# Shaping a nanobody interface with an Acidobacteriota toxin

A surface that mixes hydrophobic and charged groups poses a chemical problem: a binder must cover the former without stripping water from the latter and leaving them unpaired. The site studied here, on a toxin from Acidobacteriota, presented such a mixture across its strands, loops and helices.

Target sequence: MANSYKITEFAVSDLKEIWEYIAEFNSESASRTINELTEKFHLLANNPMLGRTEHDYIIGLRSFPYKKYVIYYFPTENGVEIYRVFHGARNIEDSFEDYFEGLKS

Starting nanobody: QVQLQESGGGLVQPGGSLRLSCAASGSSIKDYIVGWYRQAPGKQREPVAISTSAGTAYYAEPVKGRFTISRDNAQNKVYLQMNSLKPEDTAVYYCWLPDLGFGKSSWGQGTQVTVSS

Computed backbone of the complex, before any changes:
């Protein structure tokens, strides 16, 4: 049984932003951080239920904190789909504002 | 920019079935998370089902076992097969793509489903 992760183009963009931000200060640290996050993607692929459920944002969504980051993902039949990677201080409600607006109307 | 248009709603008796369709245009849906929401009169809009880009489906508890979400990426469409319909399923059903960090989420115009004897 081979478990794997699929990463959305949006999570790829999140990782690029993280790399660019850190790389302004230290490119080796930026690359190391991306590698560490990628290793967590492998961990989650082998342990899809490890993260906390986030049904209040999107049904099926889970989150997994690592250092200053939060990985948002969905379990799949053969692993996980990495949806977004946000800095932990980032206001997640702003990132899903339209979802919450839909619930209010 | 993805535009969504729902169809397939109507009046149906309890126990009946309907199949909703959502036609997407402006971009391919193959890499998107897609879903269905519904809003009953006087209620907040609530999630019904989502399909990840990998094809994994998640359902709200009231509809599990009765509704099936599916997608046809070649035709750029999303479907909701609704079986064993109940009066409490009466609502406007919306097709939805979540905010993916590039703007607001995309919502369709809605299609009315009425379950009444």
């Amino acid at each position: 049984m081979a478990n794997s992760y699929k990463i959305t183009e949006f999570a790829v963009s999140d990782l690029k932003e993280i790399w660019e931000y850190i790389a302004e200060f230290n490119s080796e640290s930026a690359s190391r951080t991306i590698n560490e996050l990628t290793e967590k993607f492998h961990l989650l692929a082998n342990n899809p239920m490890l993260g906390r459920t986030e049904h209040d944002y999107i049904i099926g969504l889970r989150s997994f904190p690592y250092k200053k980051y939060v990985i948002y993902y969905f379990p799949t039949e053969n692993g996980v789909e990495i949806y977004r990677v946000f800095h932990g201080a980032r206001n997640i409600e702003d990132s899903f504002e339209d979802y919450f607006e839909g619930l209010k109307s | 920019q993805v535009q969504l248009q729902e169809s397939g709603g109507g009046l149906v008796q309890p126990g009946g079935s309907l199949r909703l369709s959502c036609a997407a245009s402006g971009s391919s849906i193959k890499d998107y998370i897609v879903g269905w929401y519904r809003q009953a009169p006087g209620k907040q809009r609530e999630p019904v089902a989502i399909s990840t880009s990998a094809g994994t489906a998640y359902y709200a508890e009231p509809v599990k076992g009765r509704f099936t979400i599916s997608r046809d990426n070649a035709q750029n469409k999303v479907y909701l097969q609704m079986n064993s319909l109940k009066p409490e399923d009466t609502a406007v059903y919306y097709c939805w793509l979540p905010d993916l960090g590039f703007g607001k989420s995309s919502w369709g115009q809605g299609t009315q489903v009425t379950v009444s004897s």

All structures and judgments of binding came from computation, not experiment. Each candidate was made from, and compared with, the best design so far, called the template. Residues were numbered sequentially along each chain, without an antibody numbering scheme.

## The binding loops and the toxin's strands

The first candidate carried G101D in CDR3, where the glycine had only grazed toxin Arg84. It ranked about level with the template and was not kept. Despite its complementary charge, Asp101 also made little contact with the arginine, and packing on toxin Thr76, Tyr83 and Tyr99 was lost elsewhere.

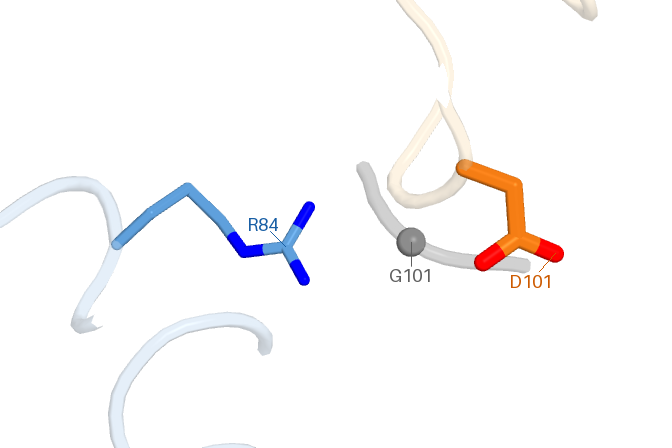
G101D beside toxin Arg84, with the old side chain in gray, the new one in orange and target residues in blue. The close-ups each come from a single predicted structure, whose polar contacts are dashed; some don't hold up in repeat predictions, and the text doesn't count them.

Y32H/L100I changed a CDR1 tyrosine that lay against toxin Phe10 and a CDR3 leucine that lay against toxin Tyr83. The ranking hardly moved, and the template stood. His32 still met Phe10, whereas Ile100 had no lasting partner, suggesting that the leucine's contact had been dispensable.

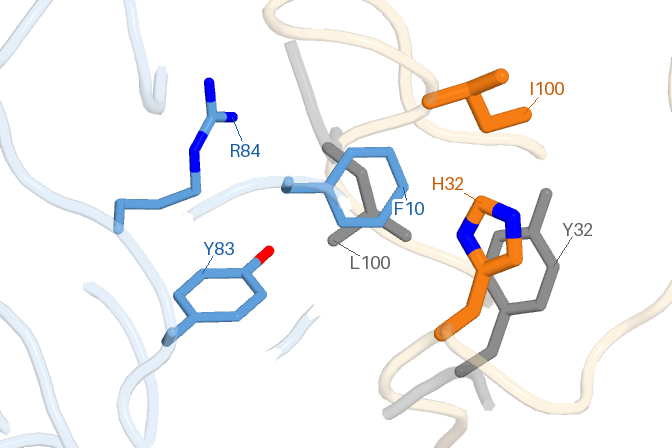
Y32H/L100I with toxin Phe10, Tyr83 and Arg84.

In CDR2, A54G/T56I replaced an alanine whose backbone hydrogen-bonded to toxin Glu81 and a threonine that rested on toxin Thr76. This candidate ranked worse. It could not be placed reliably on the target; a looser backbone or the missing hydroxyl might have been responsible, but the mutations were not tested separately.

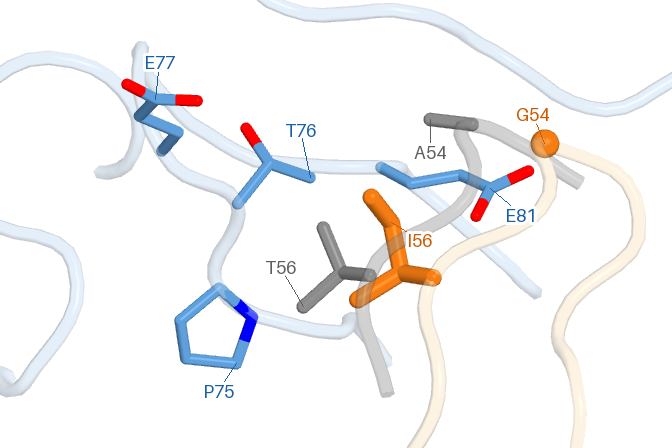
A54G/T56I with toxin Pro75, Thr76, Glu77 and Glu81.

L100G removed the side chain that touched toxin Tyr83. The result ranked better and became the template. Gly100 formed a backbone hydrogen bond to toxin Arg84, probably because a small, flexible residue let CDR3 bring its main chain closer to the strand.

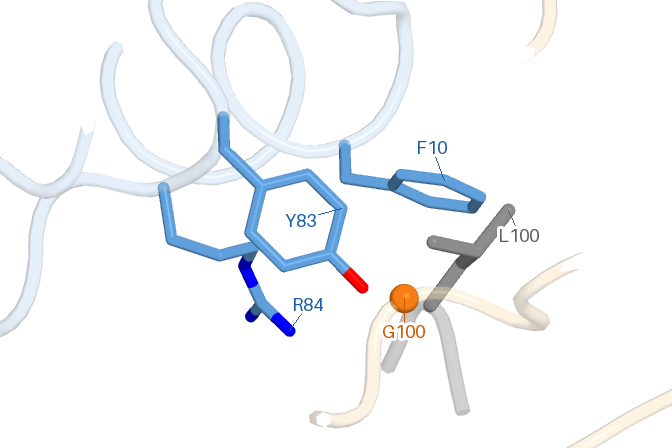
L100G with toxin Phe10, Tyr83 and Arg84.

## Aromatic side chains across the binding loops

Y58H altered a CDR2 tyrosine that covered toxin Ile59, Gly60 and Phe74 and hydrogen-bonded to the backbone of toxin Pro75. Its rank was essentially unchanged, so the tyrosine stayed. His58 preserved the bond and traded packing on Phe74 for Pro75, apparently an even exchange.

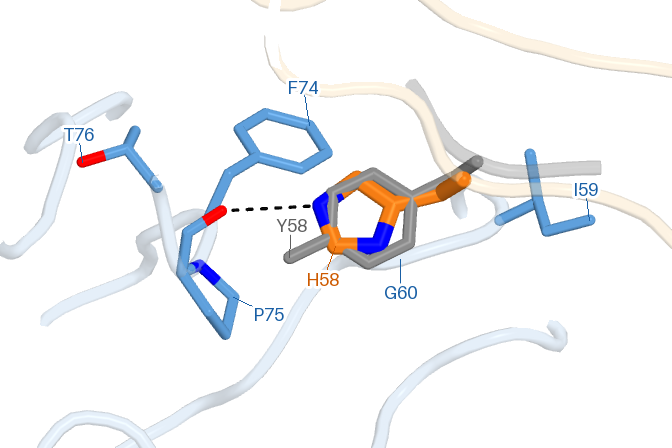
Y58H with toxin Ile59, Gly60, Phe74, Pro75 and Thr76.

Y32K/S53D introduced two charges, where Tyr32 had touched toxin Phe10 and Ser53 had hydrogen-bonded to toxin Lys6 and Glu81. The pair ranked far worse, and no dependable model of the complex emerged. Aspartate may have repelled Glu81, and lysine may have been a poor partner for Phe10, although neither could be blamed individually.

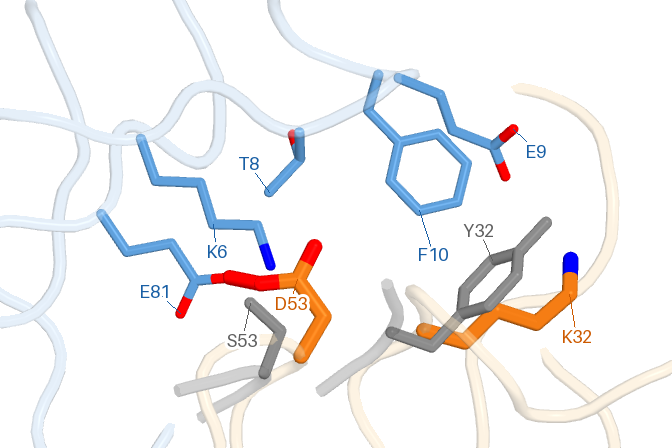
Y32K/S53D with toxin Lys6, Thr8, Glu9, Phe10 and Glu81.

F102R replaced a CDR3 phenylalanine whose partner in this template was toxin Phe86. The candidate ranked much the same and was set aside. Arg102 found no stable contact, which implied that the ring had contributed little in that arrangement.

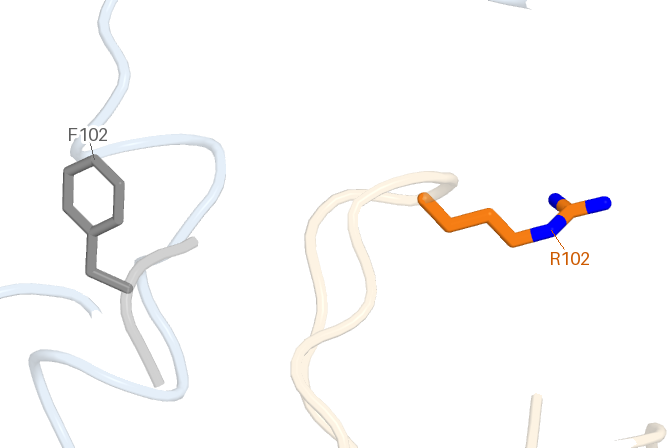
F102R, with the old binder laid onto the new pose and no target residue near enough to draw.

Y58R exchanged the tyrosine that engaged toxin Ile59, Gly60, Phe74 and the Pro75 backbone for arginine. A far worse ranking followed, and the binding geometry became uncertain. Since histidine had been tolerated, the position seemed to need a polar ring, for which a long, flexible cation was no substitute.

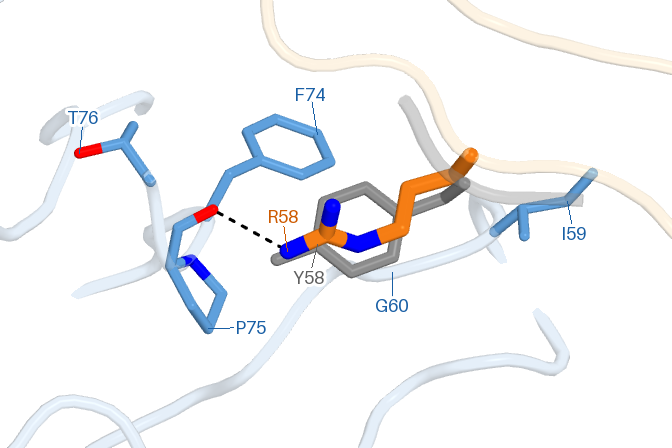
Y58R with toxin Ile59, Gly60, Phe74, Pro75 and Thr76.

Y32W enlarged the CDR1 ring that leaned on toxin Phe10. It ranked worse. Trp32 retained that contact, and the nanobody's Trp107 even gained one with toxin Gly102, so the contacts did not explain the decline.

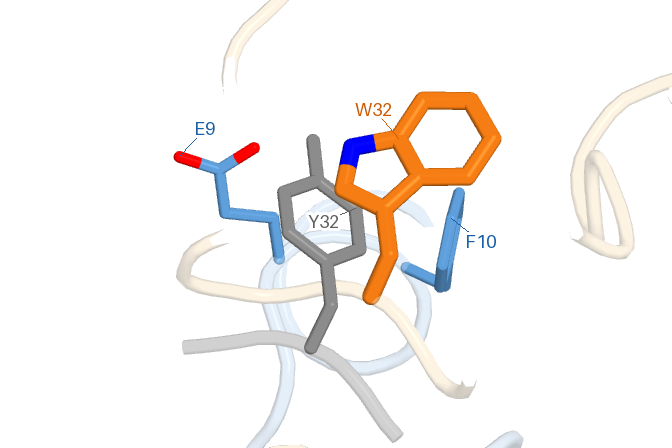
Y32W with toxin Glu9 and Phe10.

## The Glu81 edge and the hydrophobic face of the toxin

A54L/P98L placed leucines in CDR2 and CDR3, where Ala54 now only brushed toxin Glu81 and Pro98 scarcely reached toxin Tyr83. This candidate ranked better, and both mutations were carried forward. Leu54 lay against toxin Thr8 and Glu81, and Leu98 against toxin Ile58 and Phe96. Within CDR2, Ser53 gave up its hydrogen bonds to Glu81 while Thr56 gained one. Added nonpolar burial probably helped, though the share of each leucine remained unknown.

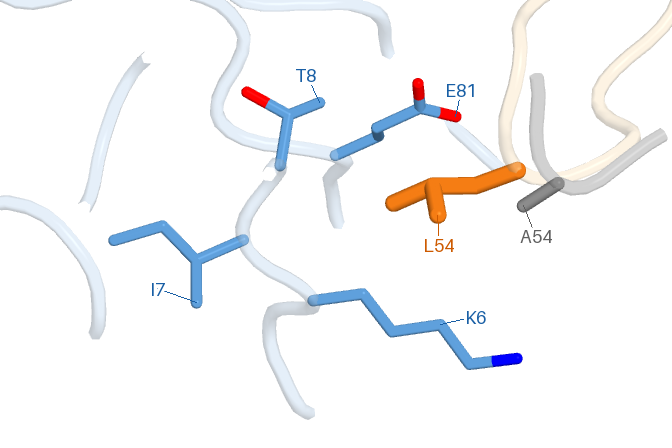
A54L with toxin Lys6, Ile7, Thr8 and Glu81, the old binder laid onto the new pose.

G101R added a long side chain to a residue whose backbone by then hydrogen-bonded to toxin Arg84. The ranking held steady, leaving the template as it was. Arg101 kept the bond and reached toxin Phe10. With neither charge making a difference here, the side chain appeared to matter little.

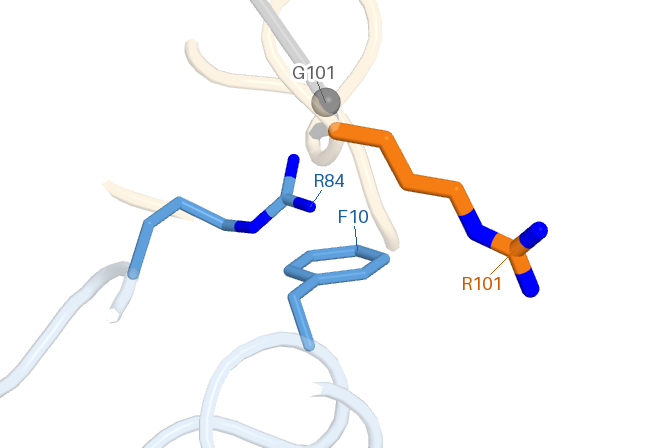
G101R with toxin Phe10 and Arg84.

I50D/F102T made two hydrophobic residues polar. Ile50 of CDR2 had covered toxin Ile59 and Phe74, while Phe102, in this template, sat among toxin Ile58, Leu61, Tyr72, Tyr83, Arg84, Phe86, Ile92 and Phe96. The candidate ranked far worse and yielded no trustworthy pose. Burying a carboxylate or vacating the pocket could each have accounted for this. The earlier tolerance of F102R had belonged to a template in which the ring was much less enclosed.

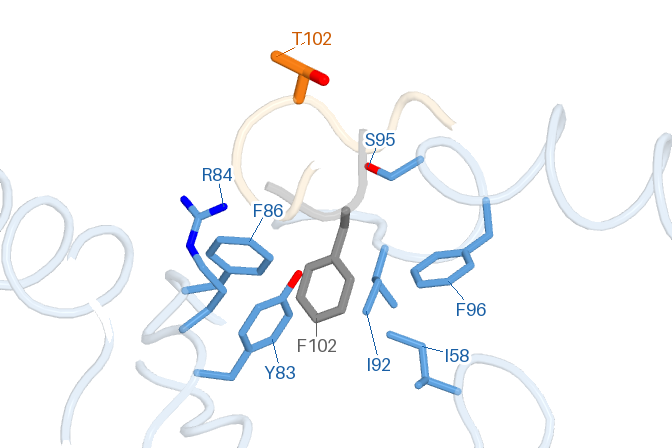
F102T with toxin Ile58, Tyr83, Arg84, Phe86, Ile92, Ser95 and Phe96, the variant laid onto the earlier design's pose.

L54K put a positive charge in place of the leucine adjoining toxin Thr8 and Glu81. Relative to the template, it ranked worse. Lys54 touched toxin Lys6 and Glu81 but made no salt bridge. The nanobody regained hydrogen bonds through Ser53 and Gly100, yet its Phe102 lost toxin Ile58 and Leu61. Reduced packing and the like charge of Lys6 plausibly outweighed the gains.

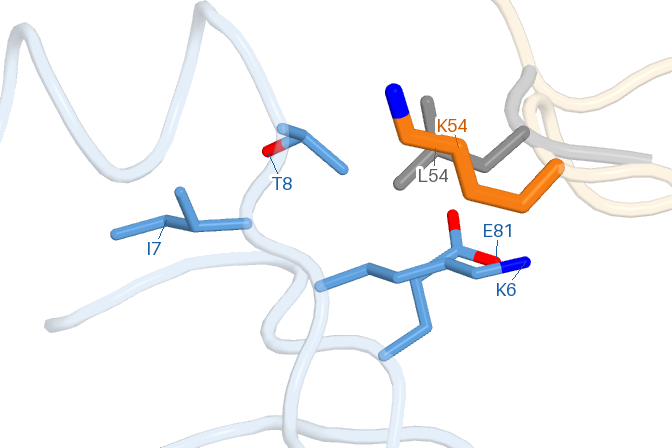
L54K with toxin Lys6, Ile7, Thr8 and Glu81.

## The toxin's C-terminal helix and Phe74 patch

S105L enlarged a CDR3 serine that sat against toxin Tyr99. The mutant ranked worse. Leu105 contacted both Asp98 and Tyr99 of the toxin, but framework Trp107 lost its hold on toxin Tyr99 and Leu103, as though the leucine had crowded out a more useful neighbor.

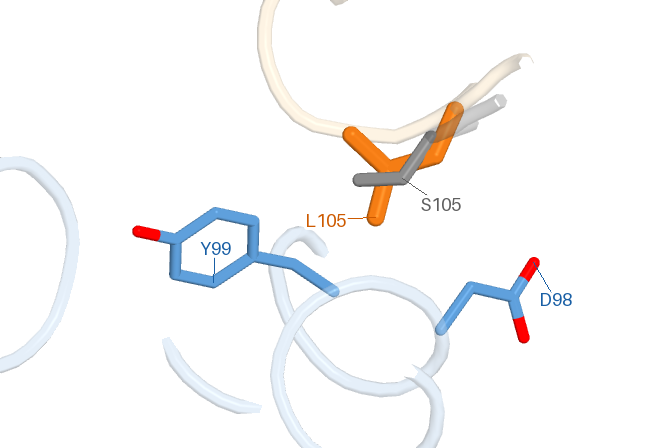
S105L with toxin Asp98 and Tyr99.

T52Y replaced a CDR2 threonine that fitted against toxin Phe74 and Glu81 and hydrogen-bonded to the latter. It ranked far worse, with no reliable placement of the nanobody. Tyrosine was probably too large for the space and would have held its hydroxyl too far out to reproduce the bond.

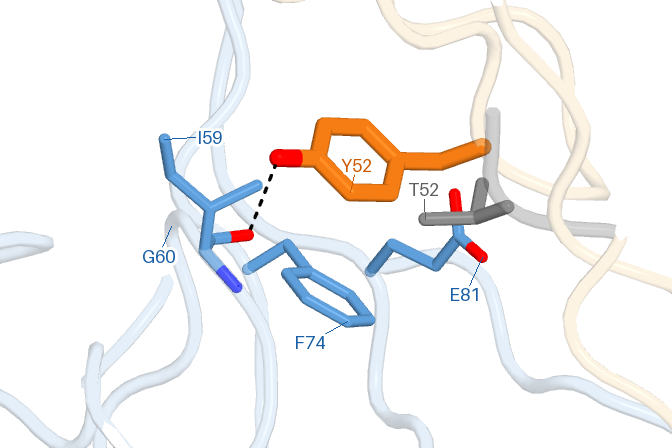
T52Y with toxin Ile59, Gly60, Phe74 and Glu81.

Y58H arose again, now in a template whose Tyr58 touched toxin Ile59, Gly60, Phe74 and Pro75 and bonded to the Pro75 backbone. This time it ranked better and was adopted. His58 kept all those interactions, including the Phe74 contact it had previously lacked. Elsewhere, nanobody Ile50 reached toxin Ile58, and nanobody Ser105 exchanged packing on toxin Tyr99 for a hydrogen bond to its backbone. The smaller ring may have let the remodelled interface settle more closely.

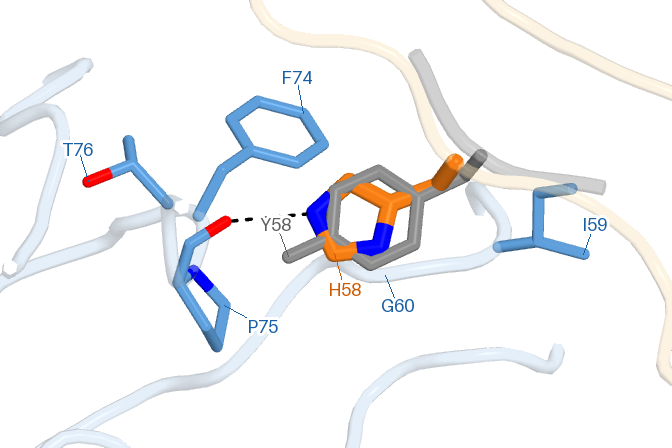
Y58H among toxin Ile59, Gly60, Phe74, Pro75 and Thr76.

L98I moved the branch point of the side chain spanning toxin Ile58 and Phe96. The two designs ranked about equally, and leucine was retained. Ile98 held only Phe96; toxin Ile58 also lost nanobody Phe102 but gained nanobody Trp96, which may have compensated.

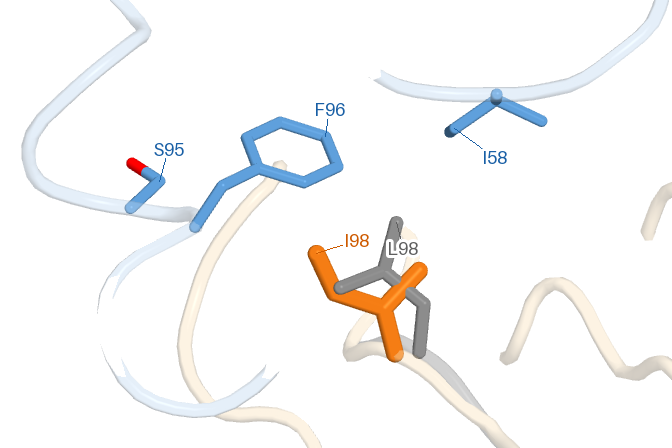
L98I with toxin Ile58, Ser95 and Phe96.

## The interface as a whole

The best design combined A54L/Y58H/P98L/L100G. It ranked far better than the starting nanobody, and its interface was predicted with confidence.

Final nanobody: QVQLQESGGGLVQPGGSLRLSCAASGSSIKDYIVGWYRQAPGKQREPVAISTSLGTAHYAEPVKGRFTISRDNAQNKVYLQMNSLKPEDTAVYYCWLLDGGFGKSSWGQGTQVTVSS

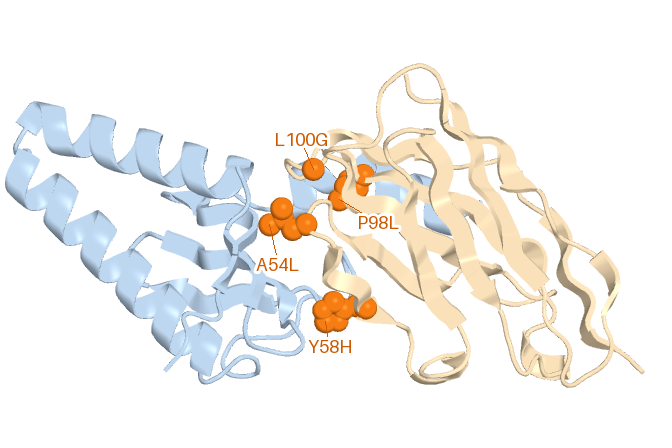
The final complex, with the toxin in pale blue, the nanobody in pale orange and side chains that differ from the start as orange spheres.

The predictions favored a hydrophobic center, with binder Phe102 in the largely aromatic pocket between the toxin's strands and helix, leucine or isoleucine at position 98 against toxin Phe96, and binder Ile33 and Ile50 covering adjacent nonpolar surface. Glycine suited position 100, where the CDR3 backbone bonded to the toxin strand. Binder Tyr37, Trp96 and Trp107 supplied aromatic contacts to toxin Tyr99, beside a small serine at 105. In CDR2, the preferred residues were a compact, hydrogen-bonding threonine at 52, leucine at 54 and a polar ring at 58, with histidine ahead only in the template containing both new leucines.

The predictions disfavored extra bulk at binder positions 32, 52 and 105, lysine at 54 and arginine at 58. They also argued, less directly because the mutations came in pairs, against an acidic residue next to toxin Glu81 and against polar replacements within the hydrophobic center.